# A minibinder against a DUF2087 protein, side chain by side chain

The starting design is an 82-residue minibinder that lays its second helix, with some support from its third, against a DUF2087 domain-containing protein from Lactobacillales. All structures and outcomes here are computed predictions, and none has been measured.

Target sequence: MVEETIARYMRDGRFYVLPRKQKNRLEVFRYIYQHLQQYAQEFTEPELNERIKEVYEDFATMRRYLVDYKFLIRDNYGKSYQLNHQVGQAPQMEAAHELEN

Starting binder: LSPDVREFLRQIAEIVEKFKKAKTAVQVRALIVELVDVIDNTYDYAKANGGDAKAQRDLEATLAILNRNYQIFLAQQERLRQ

Structure prediction before any mutation:
């Protein structure tokens, strides 16, 4: 069933678990990226935390994952975060290429 | 039962035994992650064996056990966080 991948980790529009397998983690990160994309292209840290918390309770850990996996770009002073359009909008082939590298 | 389904059931039993001993929300959270990993592996196995009706029935029964325990673990974690 197609809907089972991401739906397994969600209840009432919120994630209650983060899967171990990287292929499944990436689906969670993409979902949260798309959630953020509805609101803005750039966020202050409090704005970002609030929007992540709407779908993932441990927003600080998730914010770190989104930066580490390059869904978000943090400025040099840590004052703002920008959506990374290259990673978050990439097709599956682009994501596989980046994992290889 | 196939060897893979037996292994999934063995993993579930091991995780349930750890859950009985868990005292903190952090401990239960770690067990939820372990259980979700078994769930994900069971779904992957089911996809690989879609042409075997008996295997599909055994996997559905296994997933029912996994999902029931998953709900119990979530409820316990929430109680411990309060």

Binder Asp40 sits centrally, among target Arg8, Tyr9 and Asn24. To one side, binder Asn41, Tyr43 and Asp44 meet target Lys21, Arg8 and Lys23. To the other, binder Ile32, Val36 and Leu74 rest against target Val17, Tyr9 and Tyr16, while binder Val33 and Asp37 lie along target Arg20.

Each trial alters the template, meaning the best binder so far, and is compared with it.

## Trial 1: tryptophan in place of Asp40, alanine in place of Asn41

Binder Asp40 forms a salt bridge with target Arg8 and hydrogen bonds to Tyr9 and Asn24, while binder Asn41 hydrogen bonds to target Lys21. Together, the substitutions are predicted to destabilize the complex severely. No reliable pose emerges. Lost polar pairing and added bulk are plausible causes, but this trial cannot separate the substitutions.

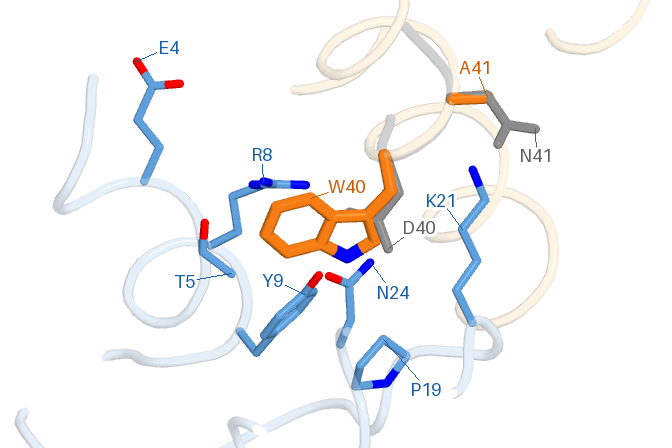
Tryptophan 40 and alanine 41 overlaid on the template pose near target Arg8, Tyr9, Lys21 and Asn24, with old side chains gray, new ones orange and target residues blue. Here and below, any dashes link polar atoms that lie close in one sampled model; a bond that most other predictions lack is treated as absent in the text.

## Trial 2: isoleucine in place of Tyr70

On the binder's third helix, Tyr70 only grazes target Arg8 and Val17. With isoleucine, predicted affinity is much higher, and this variant becomes the template. Ile70 settles against target Tyr16, as does binder Ile32, and binder Asp37 gains a salt bridge to target Arg20. The compact, branched side chain probably lets both helices seat better than the long aromatic one did.

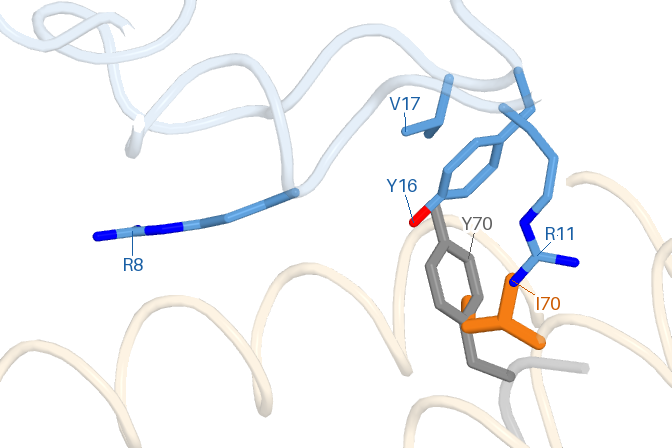
Isoleucine in place of Tyr70, with target Arg8, Arg11, Tyr16 and Val17.

## Trial 3: tryptophan in place of Glu34

Glu34, on the binder's second helix, makes only glancing contact with target Arg20. Predicted affinity falls sharply with tryptophan, and the binder cannot be placed with confidence. So slight a contact does not explain the loss, although a negative charge near this basic patch may help at a distance.

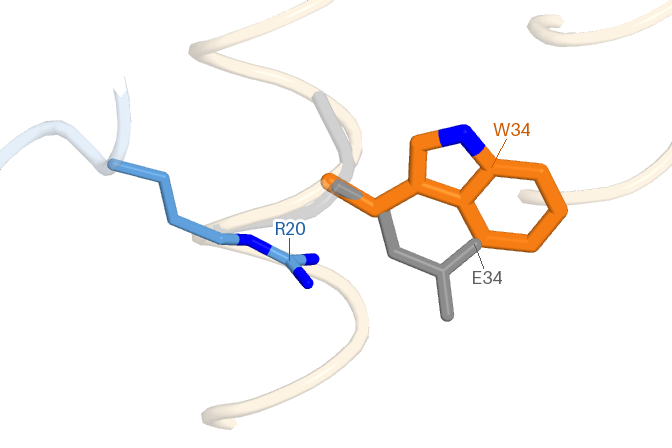
Tryptophan in place of Glu34, overlaid on the template pose beside target Arg20.

## Trial 4: glycine in place of Val36

Binder Val36 nestles among target Tyr9, Val17 and Pro19. Glycine is predicted to destabilize the complex greatly. It keeps no lasting contact with the target, probably leaving a hydrophobic gap, and its flexible backbone may also loosen the second helix.

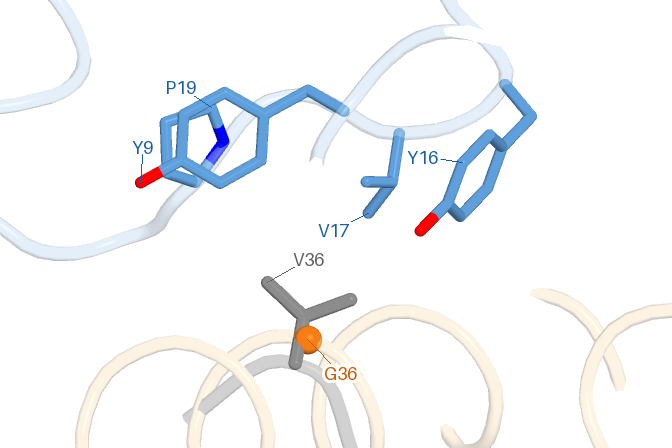
Glycine in place of Val36, with target Tyr9, Tyr16, Val17 and Pro19.

## Trial 5: valine in place of Ile70

The template's Ile70 leans on target Tyr16. Shortening it to valine leaves predicted affinity essentially unchanged, so isoleucine stays. Valine reaches the same ring, suggesting that a compact, branched hydrophobe suffices and the extra carbon adds little.

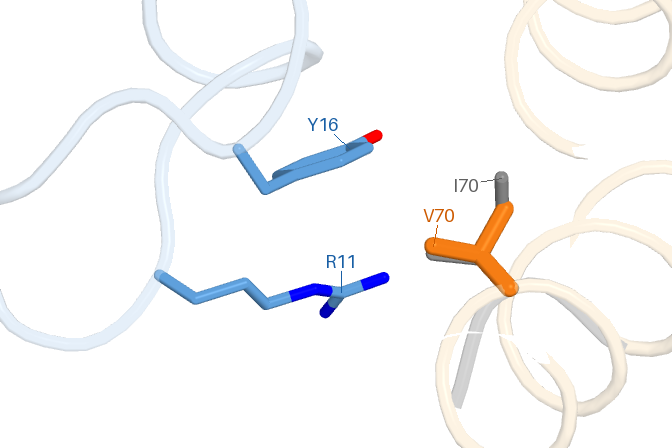
Valine in place of Ile70, with target Arg11 and Tyr16.

## Trial 6: glutamate in place of Asp44

Binder Asp44 forms salt bridges with target Lys21 and Lys23. Predicted affinity is much lower with glutamate, and no dependable pose results. Since the charge is conserved, geometry is the likely problem: an extra methylene may carry the carboxylate beyond the spot where it can serve both lysines.

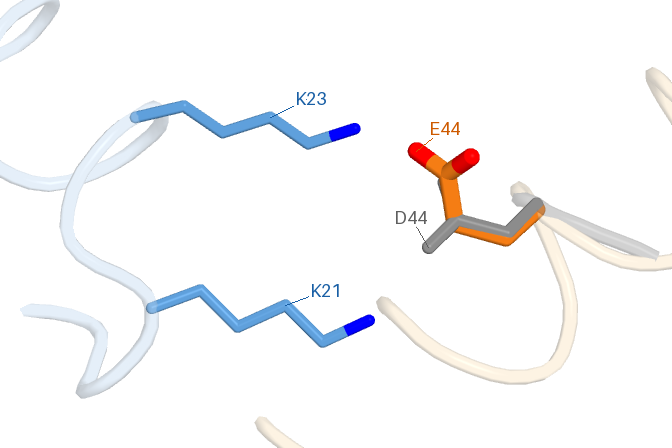
Glutamate in place of Asp44, overlaid on the template pose near target Lys21 and Lys23.

## Trial 7: methionine in place of Ile39, aspartate in place of Gln71

Ile39, on the binder's second helix, just brushes target Arg8, and Gln71, on its third, scarcely reaches target Arg11. The pair is predicted to stabilize the complex, and both substitutions enter the template.

Met39 lies against target Arg8 and Tyr9, and Asp71 forms a salt bridge with target Arg11. Binder Asn67 also gains a hydrogen bond to that arginine, while binder Arg29 loses its bond to the backbone of target Tyr16. Methionine's flexible reach and aspartate's complementary charge could each help, but neither is tested alone.

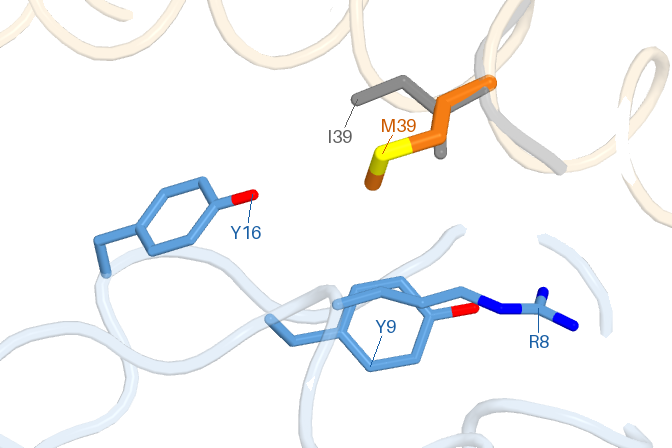
Methionine in place of Ile39, with target Arg8, Tyr9 and Tyr16.

## Trial 8: asparagine in place of Tyr43

Binder Tyr43 rests against target Arg8. Asparagine makes no appreciable difference to predicted affinity, and the template keeps tyrosine. The smaller side chain still touches the arginine, so this contact does not seem to require an aromatic ring.

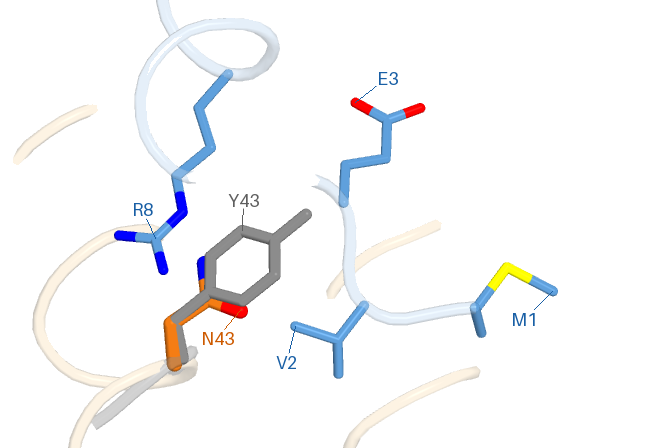
Asparagine in place of Tyr43, with target Met1, Val2, Glu3 and Arg8.

## Trial 9: threonine in place of Asn41

Binder Asn41 hydrogen bonds to target Lys21. With threonine the complex is predicted to be about as stable, and asparagine is retained. Threonine makes no persistent target contact, so the bond appears dispensable, perhaps because binder Asp44 already pairs with that lysine.

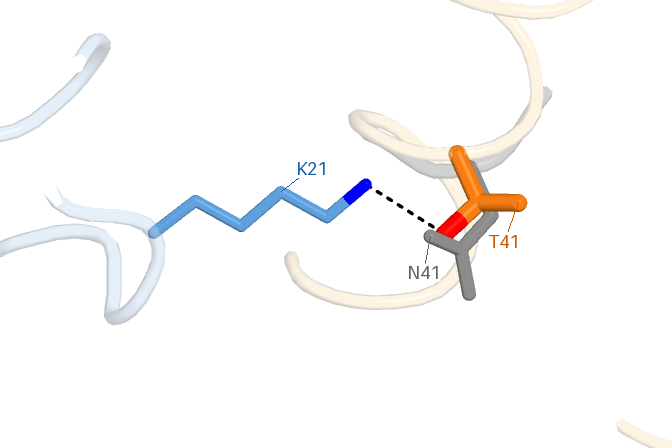
Threonine in place of Asn41, beside target Lys21.

## Trial 10: leucine in place of Asp40

Binder Asp40 links target Arg8, Tyr9 and Asn24 through its polar contacts. Leucine, similar in shape but nonpolar, is predicted to destabilize the complex strongly. It touches target Tyr9, Pro19 and Asn24, but the salt bridge and hydrogen bonds are gone, and binder Asp44 loses its bridge to target Lys21. Packing apparently cannot replace what the carboxylate offers these polar groups.

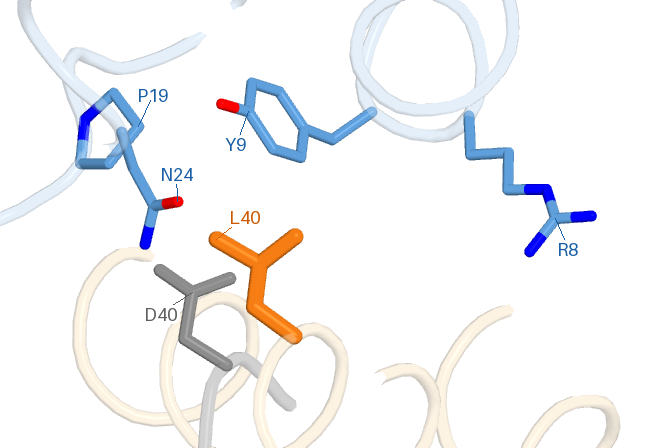
Leucine in place of Asp40, with target Arg8, Tyr9, Pro19 and Asn24.

## Trial 11: glutamate in place of Asp4

Asp4, on the binder's first helix, has no sustained contact with the target. Predicted affinity holds level, and the template is unchanged. Glutamate makes no lasting contact either, and keeping the same charge away from the interface presumably disturbs little.

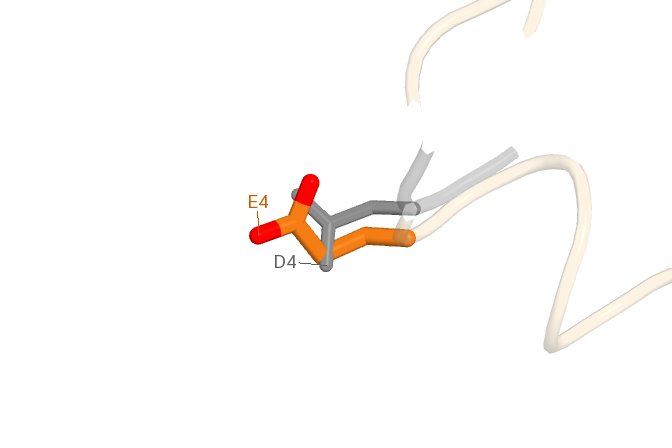
Glutamate in place of Asp4, with no target residue near enough to draw.

## Trial 12: tryptophan in place of Asp40

Here tryptophan alone replaces the binder aspartate that engages target Arg8, Tyr9 and Asn24. Predicted affinity is far lower.

The indole spreads across target Ile6, Tyr9, Pro19, Asn24 and Glu27. Binder Ile32 and Val33 gain contact with target Val17, and binder Tyr43 with target Val2. However, the aspartate's polar bonds vanish, as do the salt bridges from binder Asp44 to target Lys21 and from binder Arg81 to target Glu57. Broader contact seems a poor exchange for matched charges.

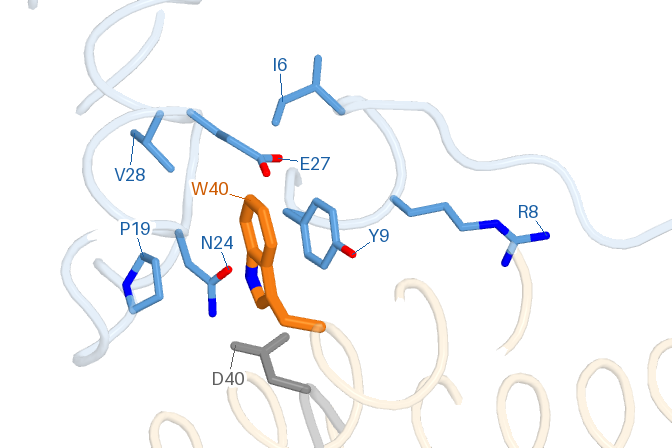
Tryptophan in place of Asp40, with target Ile6, Arg8, Tyr9, Pro19, Asn24 and Glu27.

## Trial 13: lysine in place of Asp40, lysine in place of Arg81

Binder Asp40 pairs with target Arg8, and binder Arg81, at the end of the third helix, with target Glu57. The lysines are predicted to destabilize the complex severely, leaving no trustworthy pose. A positive charge beside target Arg8 is the likelier culprit, though the effect at binder position 81 is not isolated.

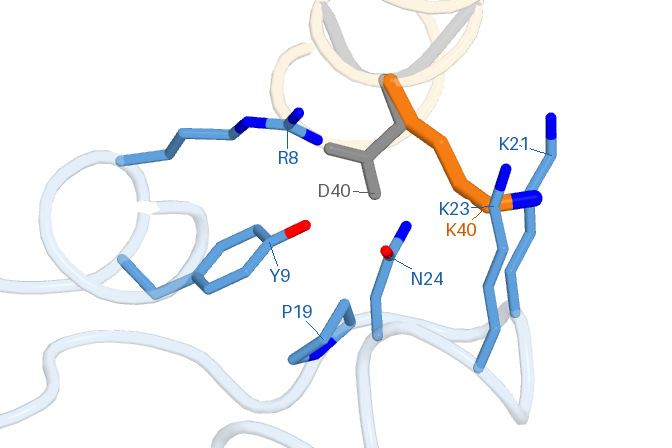
Lysine in place of Asp40, overlaid on the template pose near target Arg8, Tyr9, Lys21, Lys23 and Asn24.

## Trial 14: lysine in place of Asp37, arginine in place of Glu60

Binder Asp37 forms a salt bridge with target Arg20, while Glu60, on the binder's third helix, skims target Met1. Predicted affinity is lower with these charge reversals.

Lys37 now sits against the like-charged target Arg20, and Arg60 finds no stable partner. Binder Arg29 regains its bond to the backbone of target Tyr16, but binder Lys47 comes close to target Lys23. Binder Val33 leaves target Arg20, and binder Asp40 and Asn41 lose hydrogen bonds to target Asn24 and Lys21, respectively. Repulsion may be unsettling the second helix, although either substitution could contribute.

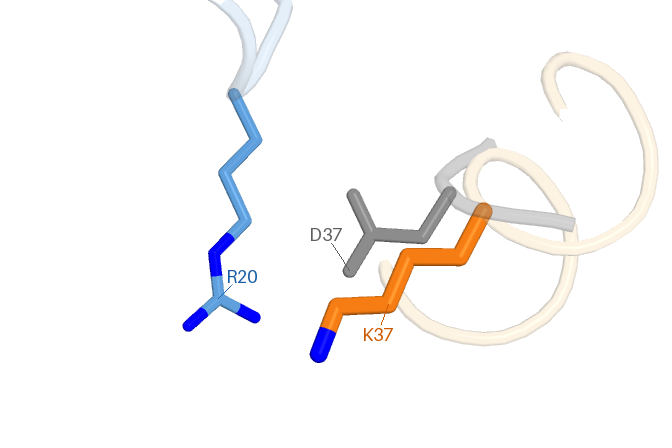
Lysine in place of Asp37, beside target Arg20.

## Trial 15: phenylalanine in place of Asp40, threonine in place of Tyr43

Both original binder residues contact target Arg8, and the aspartate also bonds to target Tyr9 and Asn24. Replacing them lowers predicted affinity steeply, and the pose shifts.

Phe40 meets target Tyr9, Pro19 and Arg20. Binder Thr43 and Lys47 engage target Glu4, and binder Leu63 reaches target Val2. Meanwhile, binder Val36 parts from target Tyr9, and binder Asn41 from target Lys21. Losing the aspartate probably frees the helix to slide, though threonine may share responsibility.

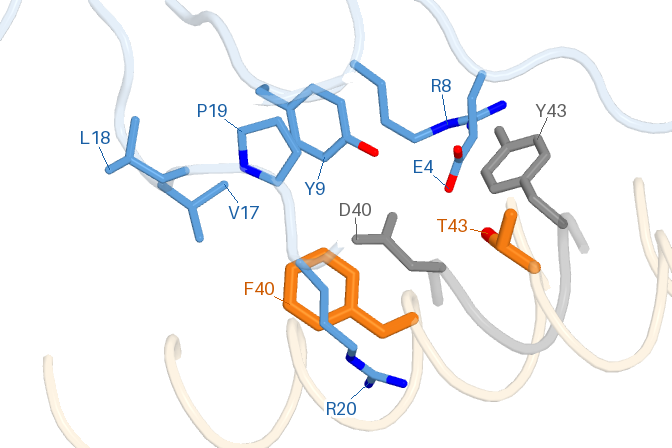
Phenylalanine in place of Asp40 and threonine in place of Tyr43, with target Glu4, Arg8, Tyr9, Pro19 and Arg20.

## Trial 16: arginine in place of Leu59

Leu59, on the binder's third helix, lightly touches target Met1. Arginine is predicted to be roughly neutral and is not carried forward. It finds no steady partner on the target, and at this edge it can probably point into solvent.

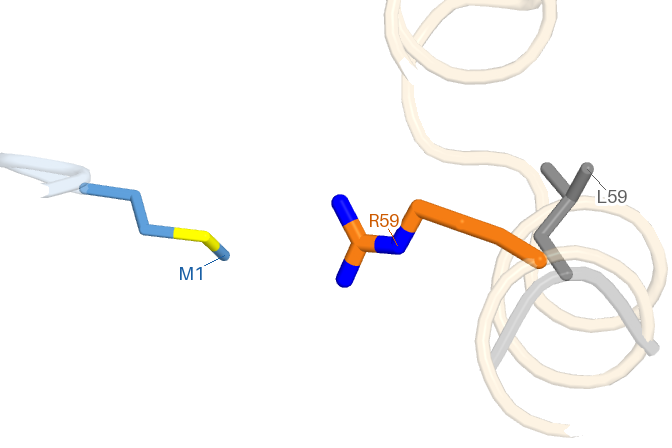
Arginine in place of Leu59, near target Met1.

## Trial 17: leucine in place of Asp40, phenylalanine in place of Ala46

Binder Asp40 holds target Arg8, Tyr9 and Asn24, whereas Ala46, farther along the same helix, has no regular target contact. Predicted affinity is much lower for this pair, and the pose is too uncertain to interpret. Leucine alone caused a large predicted loss in trial 10, so it could account for this one, and phenylalanine offers no rescue.

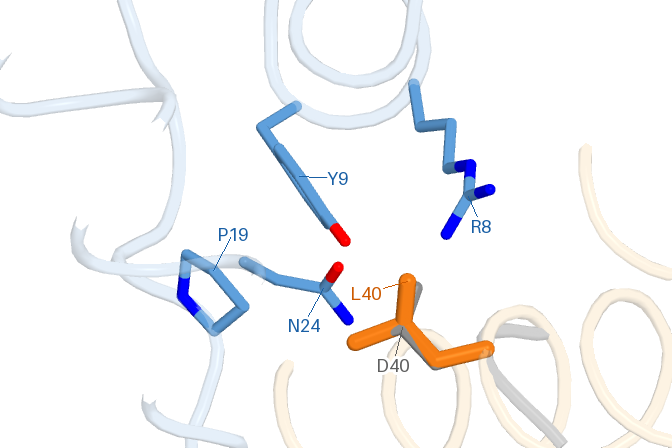
Leucine in place of Asp40, overlaid on the template pose near target Arg8, Tyr9, Pro19 and Asn24.

## What this target wants from a binder

The best design is the template from trial 7, with methionine in place of Ile39, isoleucine in place of Tyr70 and aspartate in place of Gln71. Its predicted affinity is much higher than the starting design's, and its interface is modelled with confidence.

Final binder: LSPDVREFLRQIAEIVEKFKKAKTAVQVRALIVELVDVMDNTYDYAKANGGDAKAQRDLEATLAILNRNIDIFLAQQERLRQ

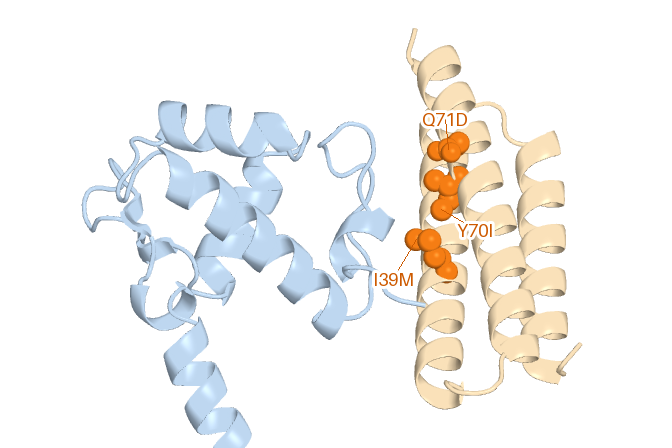
The final complex, with the target pale blue, the binder pale orange and side chains that differ from the start as orange spheres.

The predictions favor well-placed acidic side chains facing this basic surface. Binder Asp40 is central, joining target Arg8, Tyr9 and Asn24, and every variant lacking it fares far worse. Binder position 44 prefers the short reach of aspartate toward target Lys21 and Lys23. Binder Asp37, Asp71 and Arg81 extend the charge pairing to target Arg20, Arg11 and Glu57, though their individual contributions are untested.

They also favor hydrophobic packing around target Tyr9, Tyr16 and Val17: valine at binder position 36 and isoleucine or valine at 70, flanked by binder Ile32 and Leu74. Binder Met39 is favored in combination with Asp71. Binder positions 4, 41, 43 and 59 tolerate the single substitutions tried.

The predictions argue against hydrophobic or positive side chains at binder position 40, glutamate at 44, glycine at 36, tyrosine at 70, tryptophan at 34, and reversing the charges at 37 and 60 together.